Scientist: The target is a bacterial endonuclease III domain-containing protein.

Target sequence: MKTSRRELMQLYRRLYRYYGELHWWPGESPLEISVGAILTQNTAWTNVEKAITRLKEARSLSVASLGRMSHGRLARLIKAAGYFNVKARRLKNFISFLQERYDGSLRKMFHRETGHLREELLSVNGVGPETADSILLYAGGKPSFVIDAYTKRILSRHGVMPYEKSYDEFQKLFVKRLPRNGTLYNQYHAMFVNVGKDFCRKQPLCTSCPLNGWRGVPPVRDG

Starting minibinder: MKKLKLLKKLAKNPKKARKYLEREAKKHGGRYPLPPGQAPKMTEEEIIKHIKNQLQHAEILLA

Structure prediction before any mutation:
């Protein structure tokens, strides 16, 4: 149950041929992208969009505003994202970290070396590996490969690695075999999300999937 | 091929690269590679690094 650089690049090129260049992650600023990464925890992106819209309508999507805002008001503005009391605290934790360590400046934060910054982000209560890597990659443009449930589902169905393996074990598959390139990592993760939504669903559509026949393994069928 | 040739030229010209990155950001509505307004705030070194990442990616696709 292992793969090679050649197989991972073949998979990448199959998806790239099908989807073309994807312009993911949606967000008008590194702050918005970072907030979105926290809000998307255990919820659909459409709910995150609603919460972001409310923050923008309230003119509150800034480090200063989020830092000054009461927990209760923040929780109400992000209600659409679900788990809004927990997420409000997680957002405040991230904003406090940014204010205390980097004077509220995302630019200063992203100037930090990727590995050290990742360790700092992981120390923020409410920021796990997926959220940290999403902030690094999508907001900071740093080469951190993001693993999510779609990635784990696709790879496990094709016999690469059991679904139950750790985030780190799935991430190592990519970072040890692929060139260290943030554009590649961004596009790869975006394509995994899209193929997971469009084809590799709970009831998968394997016959029409661009990954049909990758590695010659037919792990599941339509239906 | 045309994009690869363009990226090679931009890697040598930070001022044109900055304009290119901001134009692409506006065209794609704040999506990767950069949100609108970020390229004007970046150093020339950061701009060139971003272009070189895109160039490397384009070369990987051709390999």
């Amino acid at each position: 149950m292992k793969t090679s650089r050649r197989e991972l690049m073949q998979l990448y090129r199959r998806l790239y041929r099908y989807y073309g260049e994807l312009h993911w992650w949606p967000g008008e600023s590194p702050l918005e992208i970072s907030v979105g990464a926290i809000l998307t925890q255990n919820t659909a992106w459409t709910n995150v969009e609603k919460a972001i819209t409310r923050l923008k309508e309230a003119r509150s999507l800034s480090v200063a505003s989020l830092g000054r805002m009461s927990h209760g008001r923040l929780a109400r503005l992000i209600k659409a994202a679900g788990y809004f009391n927990v997420k409000a605290r997680r957002l405040k934790n991230f904003i406090s970290f940014l204010q205390e360590r980097y004077d509220g400046s995302l630019r200063k934060m992203f100037h930090r070396e990727t590995g050290h910054l990742r360790e700092e982000l992981l120390s923020v209560n409410g920021v796990g590996p997926e959220t940290a890597d999403s902030i690094l990659l999508y907001a900071g443009g740093k080469p951190s490969f993001v693993i999510d449930a779609y990635t784990k589902r696709i790879l496990s169905r094709h016999g690469v690695m059991p679904y139950e393996k750790s985030y780190d074990e799935f991430q190592k598959l990519f970072v040890k075999r692929l060139p260290r390139n943030g554009t590649l990592y961004n596009q790869y993760h975006a394509m995994f999300v899209n193929v997971g939504k469009d084809f590799c669903r709970k009831q998968p559509l394997c016959t029409s999937c661009p990954l049909n026949g990758w590695r010659g393994v037919p792990p599941v069928r339509d239906g | 091929m045309k994009k690869l040739k363009l990226l090679k030229k931009l890697a040598k010209n930070p001022k044109k690269a900055r304009k290119y990155l901001e134009r692409e950001a506006k065209k794609h509505g704040g999506r990767y590679p950069l949100p609108p307004g970020q390229a004007p705030k970046m150093t020339e070194e950061e701009i060139i690094k971003h272009i070189k990442n895109q160039l490397q990616h384009a070369e990987i696709l051709l390999a």

Colleague: All structures and binding effects here are predicted by computation rather than measured.

Scientist: What does p.Lys3Arg do in the binder's first helix?

Colleague: It is predicted to be neutral. Arginine keeps the positive charge and the salt bridge to target Glu21. Binder Asn53 also gains hydrogen bonds to target Asn181 and Thr183, but the parent stays.

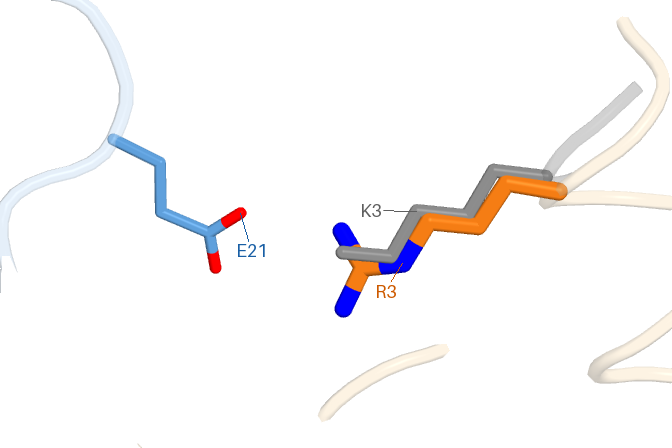
p.Lys3Arg beside target Glu21, with the old side chain gray, the new one orange and target residues blue. The close-ups each come from a single predicted structure, whose polar contacts are dashed; a bond that most other predictions lack is treated as absent in the text.

Scientist: And p.Glu46Asp, in helix 4?

Colleague: Computed binding goes down, so it is dropped. Glu46 forms a salt bridge with target Arg107, whereas the aspartate design cannot be placed reliably. The charge is unchanged, so the shorter reach may be responsible.

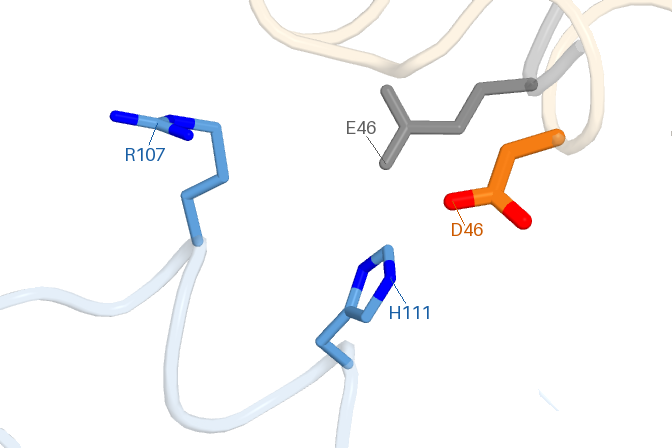
p.Glu46Asp with target Arg107 and His111.

Scientist: How does p.Leu61Phe fare, near the end of that helix?

Colleague: Predicted binding is about the same. Leucine rests against target Tyr12 and Tyr16, while phenylalanine keeps Tyr12 and exchanges Tyr16 for Met9 and Leu184. Binder Ala63 loses its backbone hydrogen bond to target Arg13. The patch seems to accept either hydrophobic residue, and leucine stays.

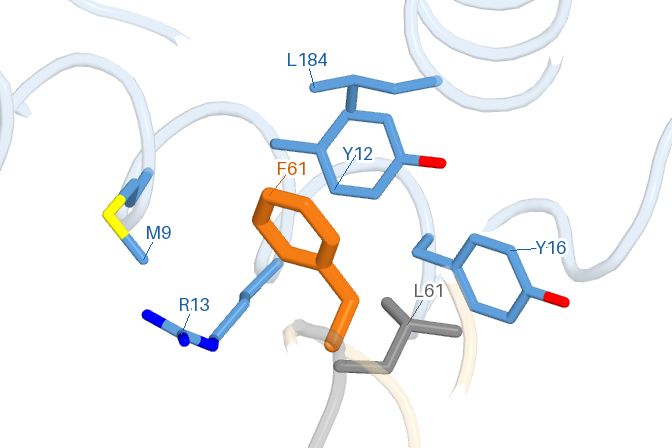
p.Leu61Phe with target Met9, Tyr12, Arg13, Tyr16 and Leu184.

Scientist: What about p.Pro36Lys, in helix 3?

Colleague: That is predicted to be neutral and is not kept. Proline only grazes target Glu28, and lysine makes a salt bridge with it. Binder Asn53 gains hydrogen bonds to target Asn181 and Thr183, while binder Tyr32 stops packing against Thr183. A new charge pair need not bring a net gain.

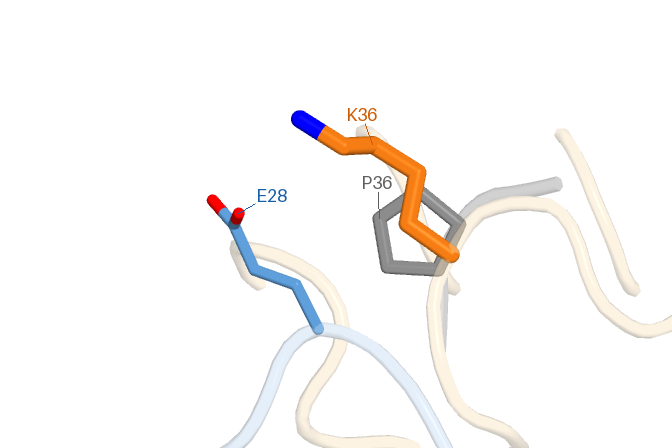
p.Pro36Lys with target Glu28.

Scientist: What happens with p.Glu46Ile?

Colleague: The modelled interface deteriorates sharply, and the parent stands. Isoleucine has no charge to pair with target Arg107, which plausibly explains why this design has no dependable binding position.

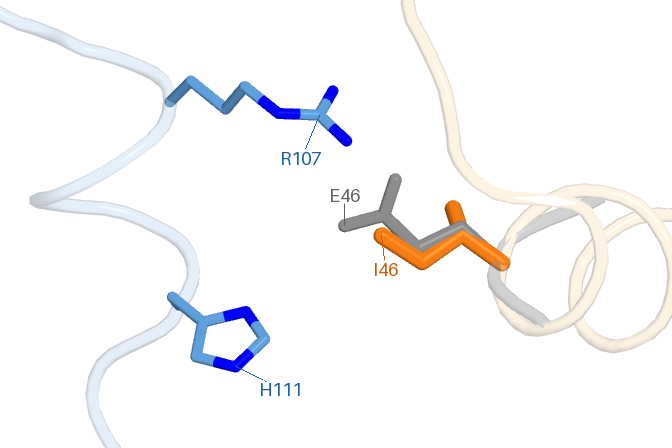
p.Glu46Ile laid onto the parent's pose, with target Arg107 and His111.

Scientist: Suppose p.His28Ser in helix 2 comes together with p.Tyr32His in the following loop?

Colleague: Computed binding holds level, so neither is adopted. Ser28 still lies against target His23 but lacks histidine's hydrogen bond to it. Tyr32 hydrogen-bonds to target Thr183 and packs against it and Asn186, whereas His32 merely brushes His23. The contacts don't explain why these losses cost nothing overall.

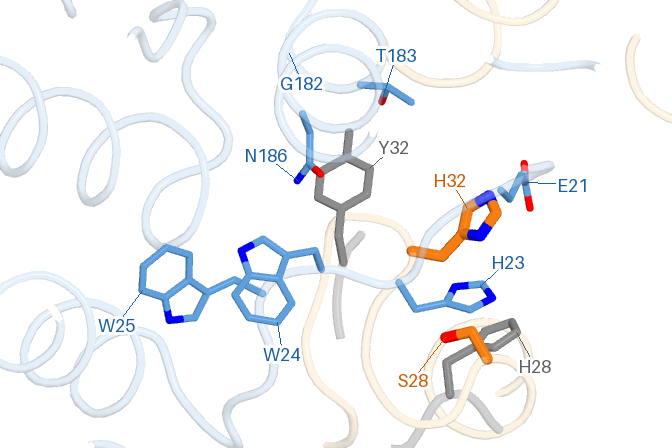
p.His28Ser and p.Tyr32His with target His23, Thr183, Asn186 and nearby residues.

Scientist: And p.Glu46Gln?

Colleague: It is expected to be a weaker binder and is set aside. Glutamine has glutamate's length but cannot form the salt bridge to target Arg107, and the pose becomes uncertain. Length alone appears insufficient.

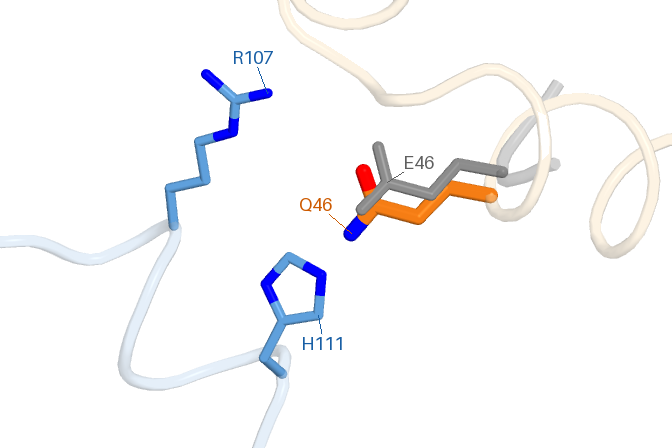
p.Glu46Gln with target Arg107 and His111.

Scientist: What does p.Pro33Thr do in the loop?

Colleague: It is predicted to be beneficial, and this design becomes the parent. Proline has no consistent target contact, while threonine lightly touches target Trp24, Tyr138 and Asn186. Binder His28 loses its hydrogen bond to target His23, and binder Tyr32 its packing against target Thr183. Such faint new contacts hardly explain the gain, but removing proline's ring may let the loop settle differently.

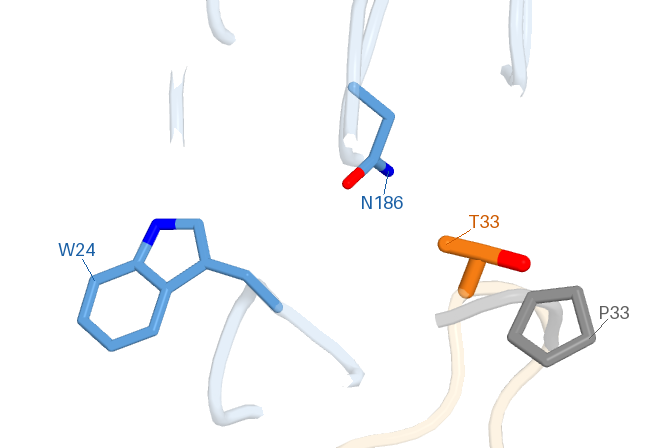
p.Pro33Thr with target Trp24 and Asn186.

Scientist: How does p.Glu46Gln behave in this parent?

Colleague: Predicted binding is much weaker, so glutamate stays. Here Glu46 hydrogen-bonds to target His111 as well as pairing with Arg107. With the uncharged amide, no trustworthy pose emerges, again suggesting that the charge matters.

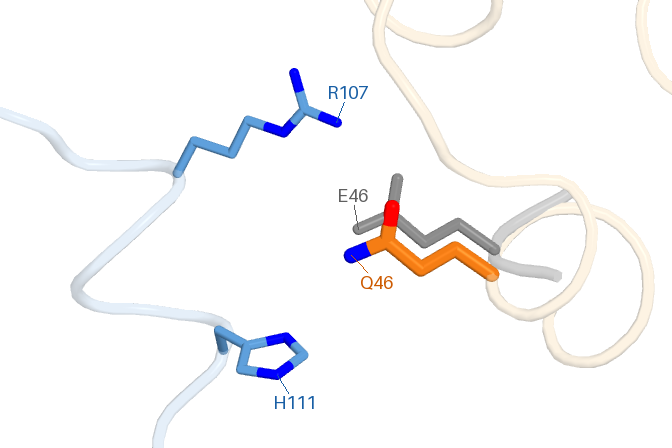
p.Glu46Gln in the Thr33 parent, with target Arg107 and His111.

Scientist: What about p.Pro36Tyr?

Colleague: The modelled interface improves, and the mutation is carried forward. Tyrosine itself only skims target Glu21, as proline does Glu28. Around it, binder Thr33 gains packing against target Trp25, Leu34 against target Gly140, and Gln38 against target Ser29. Binder Gly30, Arg31 and Pro35 lose contacts with target Gly27, His23 and Glu28, respectively. The benefit may come from this rearrangement, since the ring contacts so little.

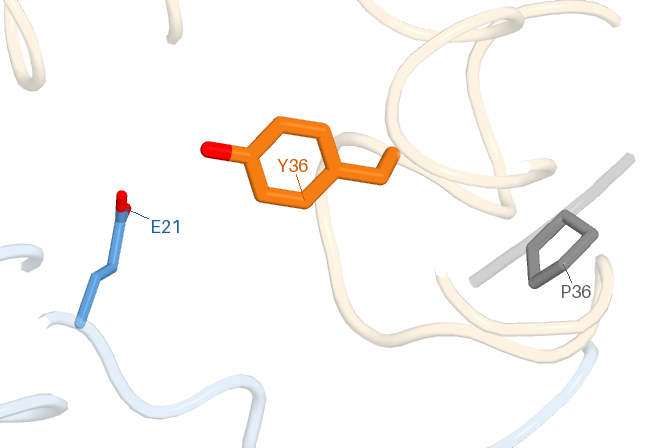
p.Pro36Tyr with target Glu21, the old binder laid onto the new pose.

Scientist: And p.Thr33Tyr?

Colleague: It is predicted to be neutral, so threonine remains. Thr33 now nestles against target His23, Trp24, Trp25 and Pro26. Tyrosine keeps only His23 and Trp24, and binder Leu34 loses target Gly140. The larger side chain seems tolerated without adding anything.

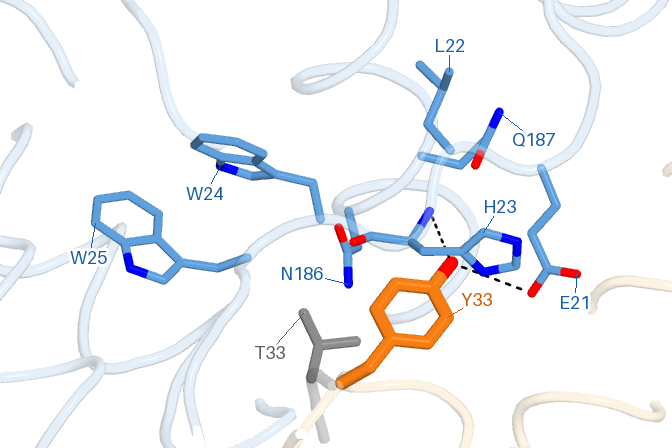
p.Thr33Tyr with target His23, Trp24, Trp25 and nearby residues.

Scientist: What comes of p.Arg31Gln, in the same loop?

Colleague: Computed binding is essentially unchanged, and the parent is retained. Arginine makes only glancing contact with target Pro26, and glutamine with His23. Neither appears to contribute much in this pose.

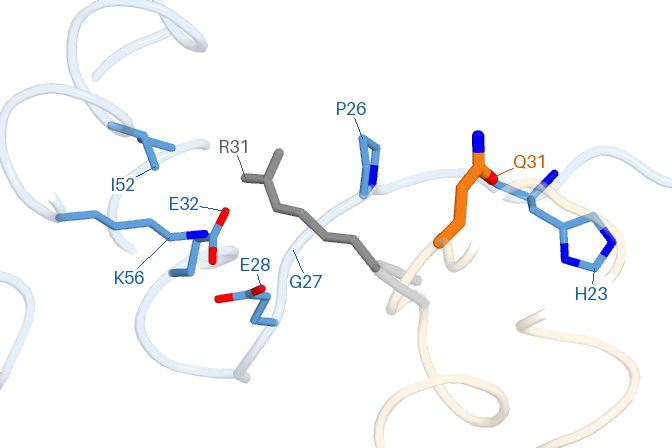
p.Arg31Gln with target His23, Pro26, Glu32 and nearby residues.

Scientist: And p.Glu46Lys?

Colleague: It is predicted to be strongly deleterious and is discarded. Lysine replaces the negative partner of target Arg107 with a positive charge, so repulsion is likely, though the pose is too uncertain to show it.

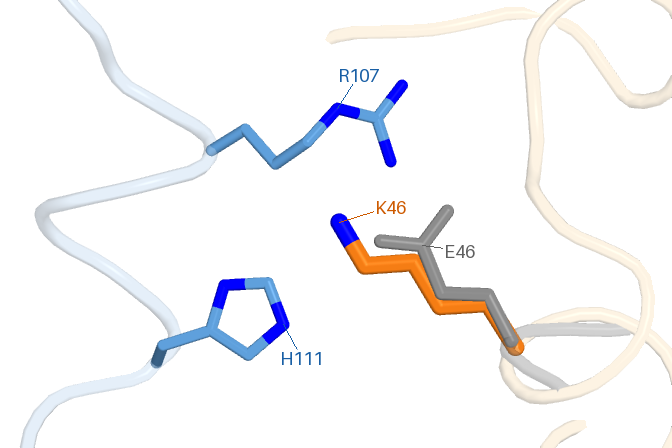
p.Glu46Lys laid onto the parent's pose, with target Arg107 and His111.

Scientist: How about p.Asn53Ser in helix 4 with p.Ala63Arg at the C-terminus?

Colleague: This design is expected to be a stronger binder and becomes the parent. Ser53 keeps the backbone hydrogen bond to target Asn181 and adds side-chain bonds to Asn181 and Thr183, including Thr183's backbone. Ala63's backbone bond to target Arg13 gives way to slight contact from arginine. A small hydroxyl plausibly suits the polar site around Asn181, but neither mutation appears alone, so the credit cannot be assigned.

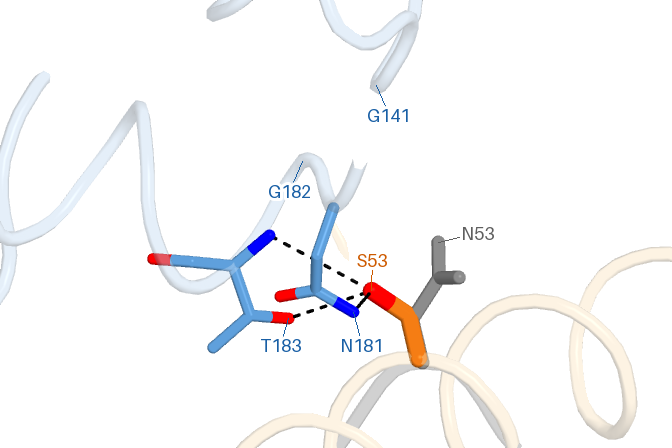
p.Asn53Ser with target Gly141, Asn181, Gly182 and Thr183.

Scientist: What does p.Lys41Gln do in helix 3?

Colleague: Computed binding goes up, and the mutation is kept. The backbone hydrogen bond to target Arg107 persists, and glutamine's amide adds one to the backbone of target Glu28. Binder Arg31 gains a salt bridge to target Glu49, while Tyr32 and Thr33 gain hydrogen bonds to target His23 and the Trp24 backbone, respectively. Binder His28 lets go of target His23, and Leu34 of target Gly140. Both the amide and the resettled loop may contribute.

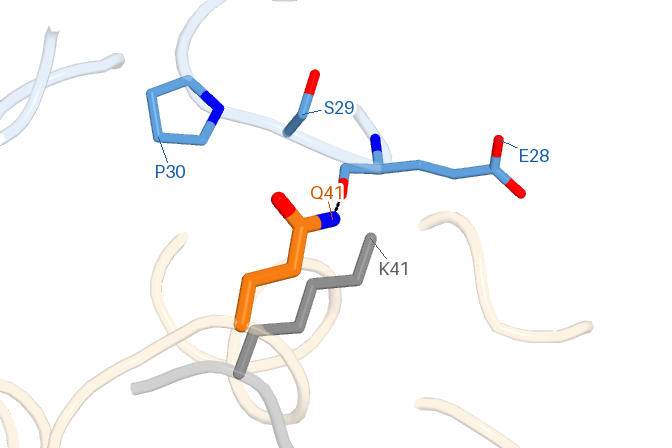
p.Lys41Gln with target Glu28, Ser29 and Pro30.

Scientist: And p.Tyr32Phe?

Colleague: Predicted binding is weaker, so tyrosine stays. Phenylalanine still packs against target His23, but the hydrogen bond to it disappears, as does the backbone bond to target Gly27. Binder His28 regains packing with His23, and binder Thr43 loses target Arg107. The hydroxyl seems useful in this loop arrangement, although histidine at 32 is tolerated alongside Ser28 in the starting design.

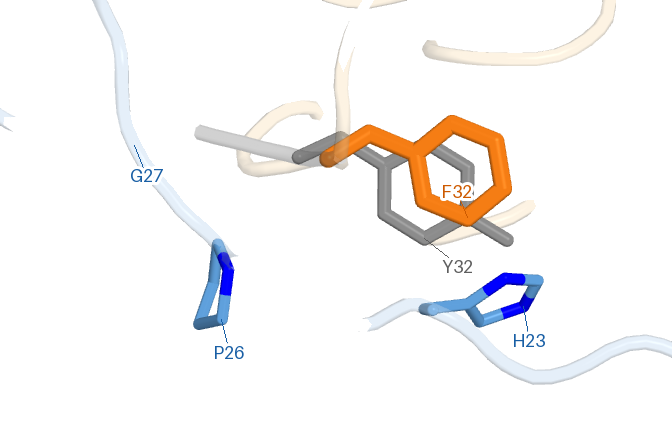
p.Tyr32Phe with target His23, Pro26 and Gly27.

Scientist: Which design is best overall?

Colleague: The one carrying p.Pro33Thr, p.Pro36Tyr, p.Lys41Gln, p.Asn53Ser and p.Ala63Arg. Its predicted binding is much stronger than the starting design's, and its interface is modelled with confidence.

Final sequence: MKKLKLLKKLAKNPKKARKYLEREAKKHGGRYTLPYGQAPQMTEEEIIKHIKSQLQHAEILLR

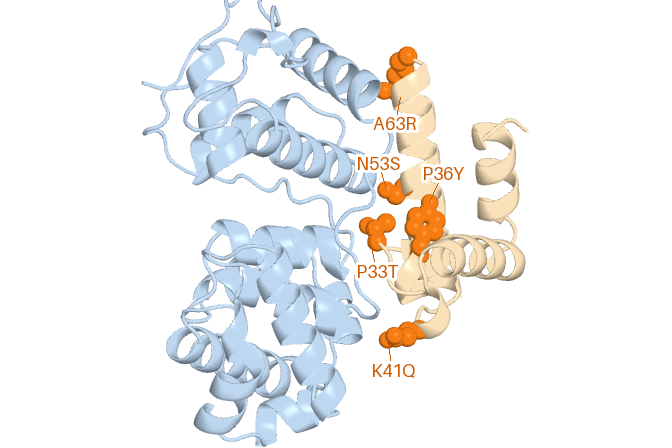
The final complex, with the target pale blue, the binder pale orange and side chains that differ from the start as orange spheres.

Scientist: What does this target want from a binder?

Colleague: Above all, the predictions favor glutamate at binder position 46, facing target Arg107, apparently for both charge and reach. Further along helix 4, they favor polar side chains, with Ser53 and Gln56 bonding around target Asn181, and His57 bonding to target Tyr12. Hydrophobic Ile60 covers target Pro179, and Leu61 covers target Tyr12 and Tyr16.

Along target His23 to Glu28, they favor the hydrogen bonds of binder Tyr32, Thr33, Gln38 and Gln41, many of them to the target's backbone. Tyrosine is preferred to proline at 36, perhaps indirectly, and either lysine or arginine at 3 pairs with target Glu21.

They argue against a shorter, uncharged or positive residue at 46, and against removing Tyr32's hydroxyl in the final loop. Extra bulk at 33 or 61 brings no predicted gain. Binder Arg31, Lys49 and Arg63 sit near like charges on target Lys56, Lys142 and Arg5, respectively, but whether easing that repulsion would help remains open.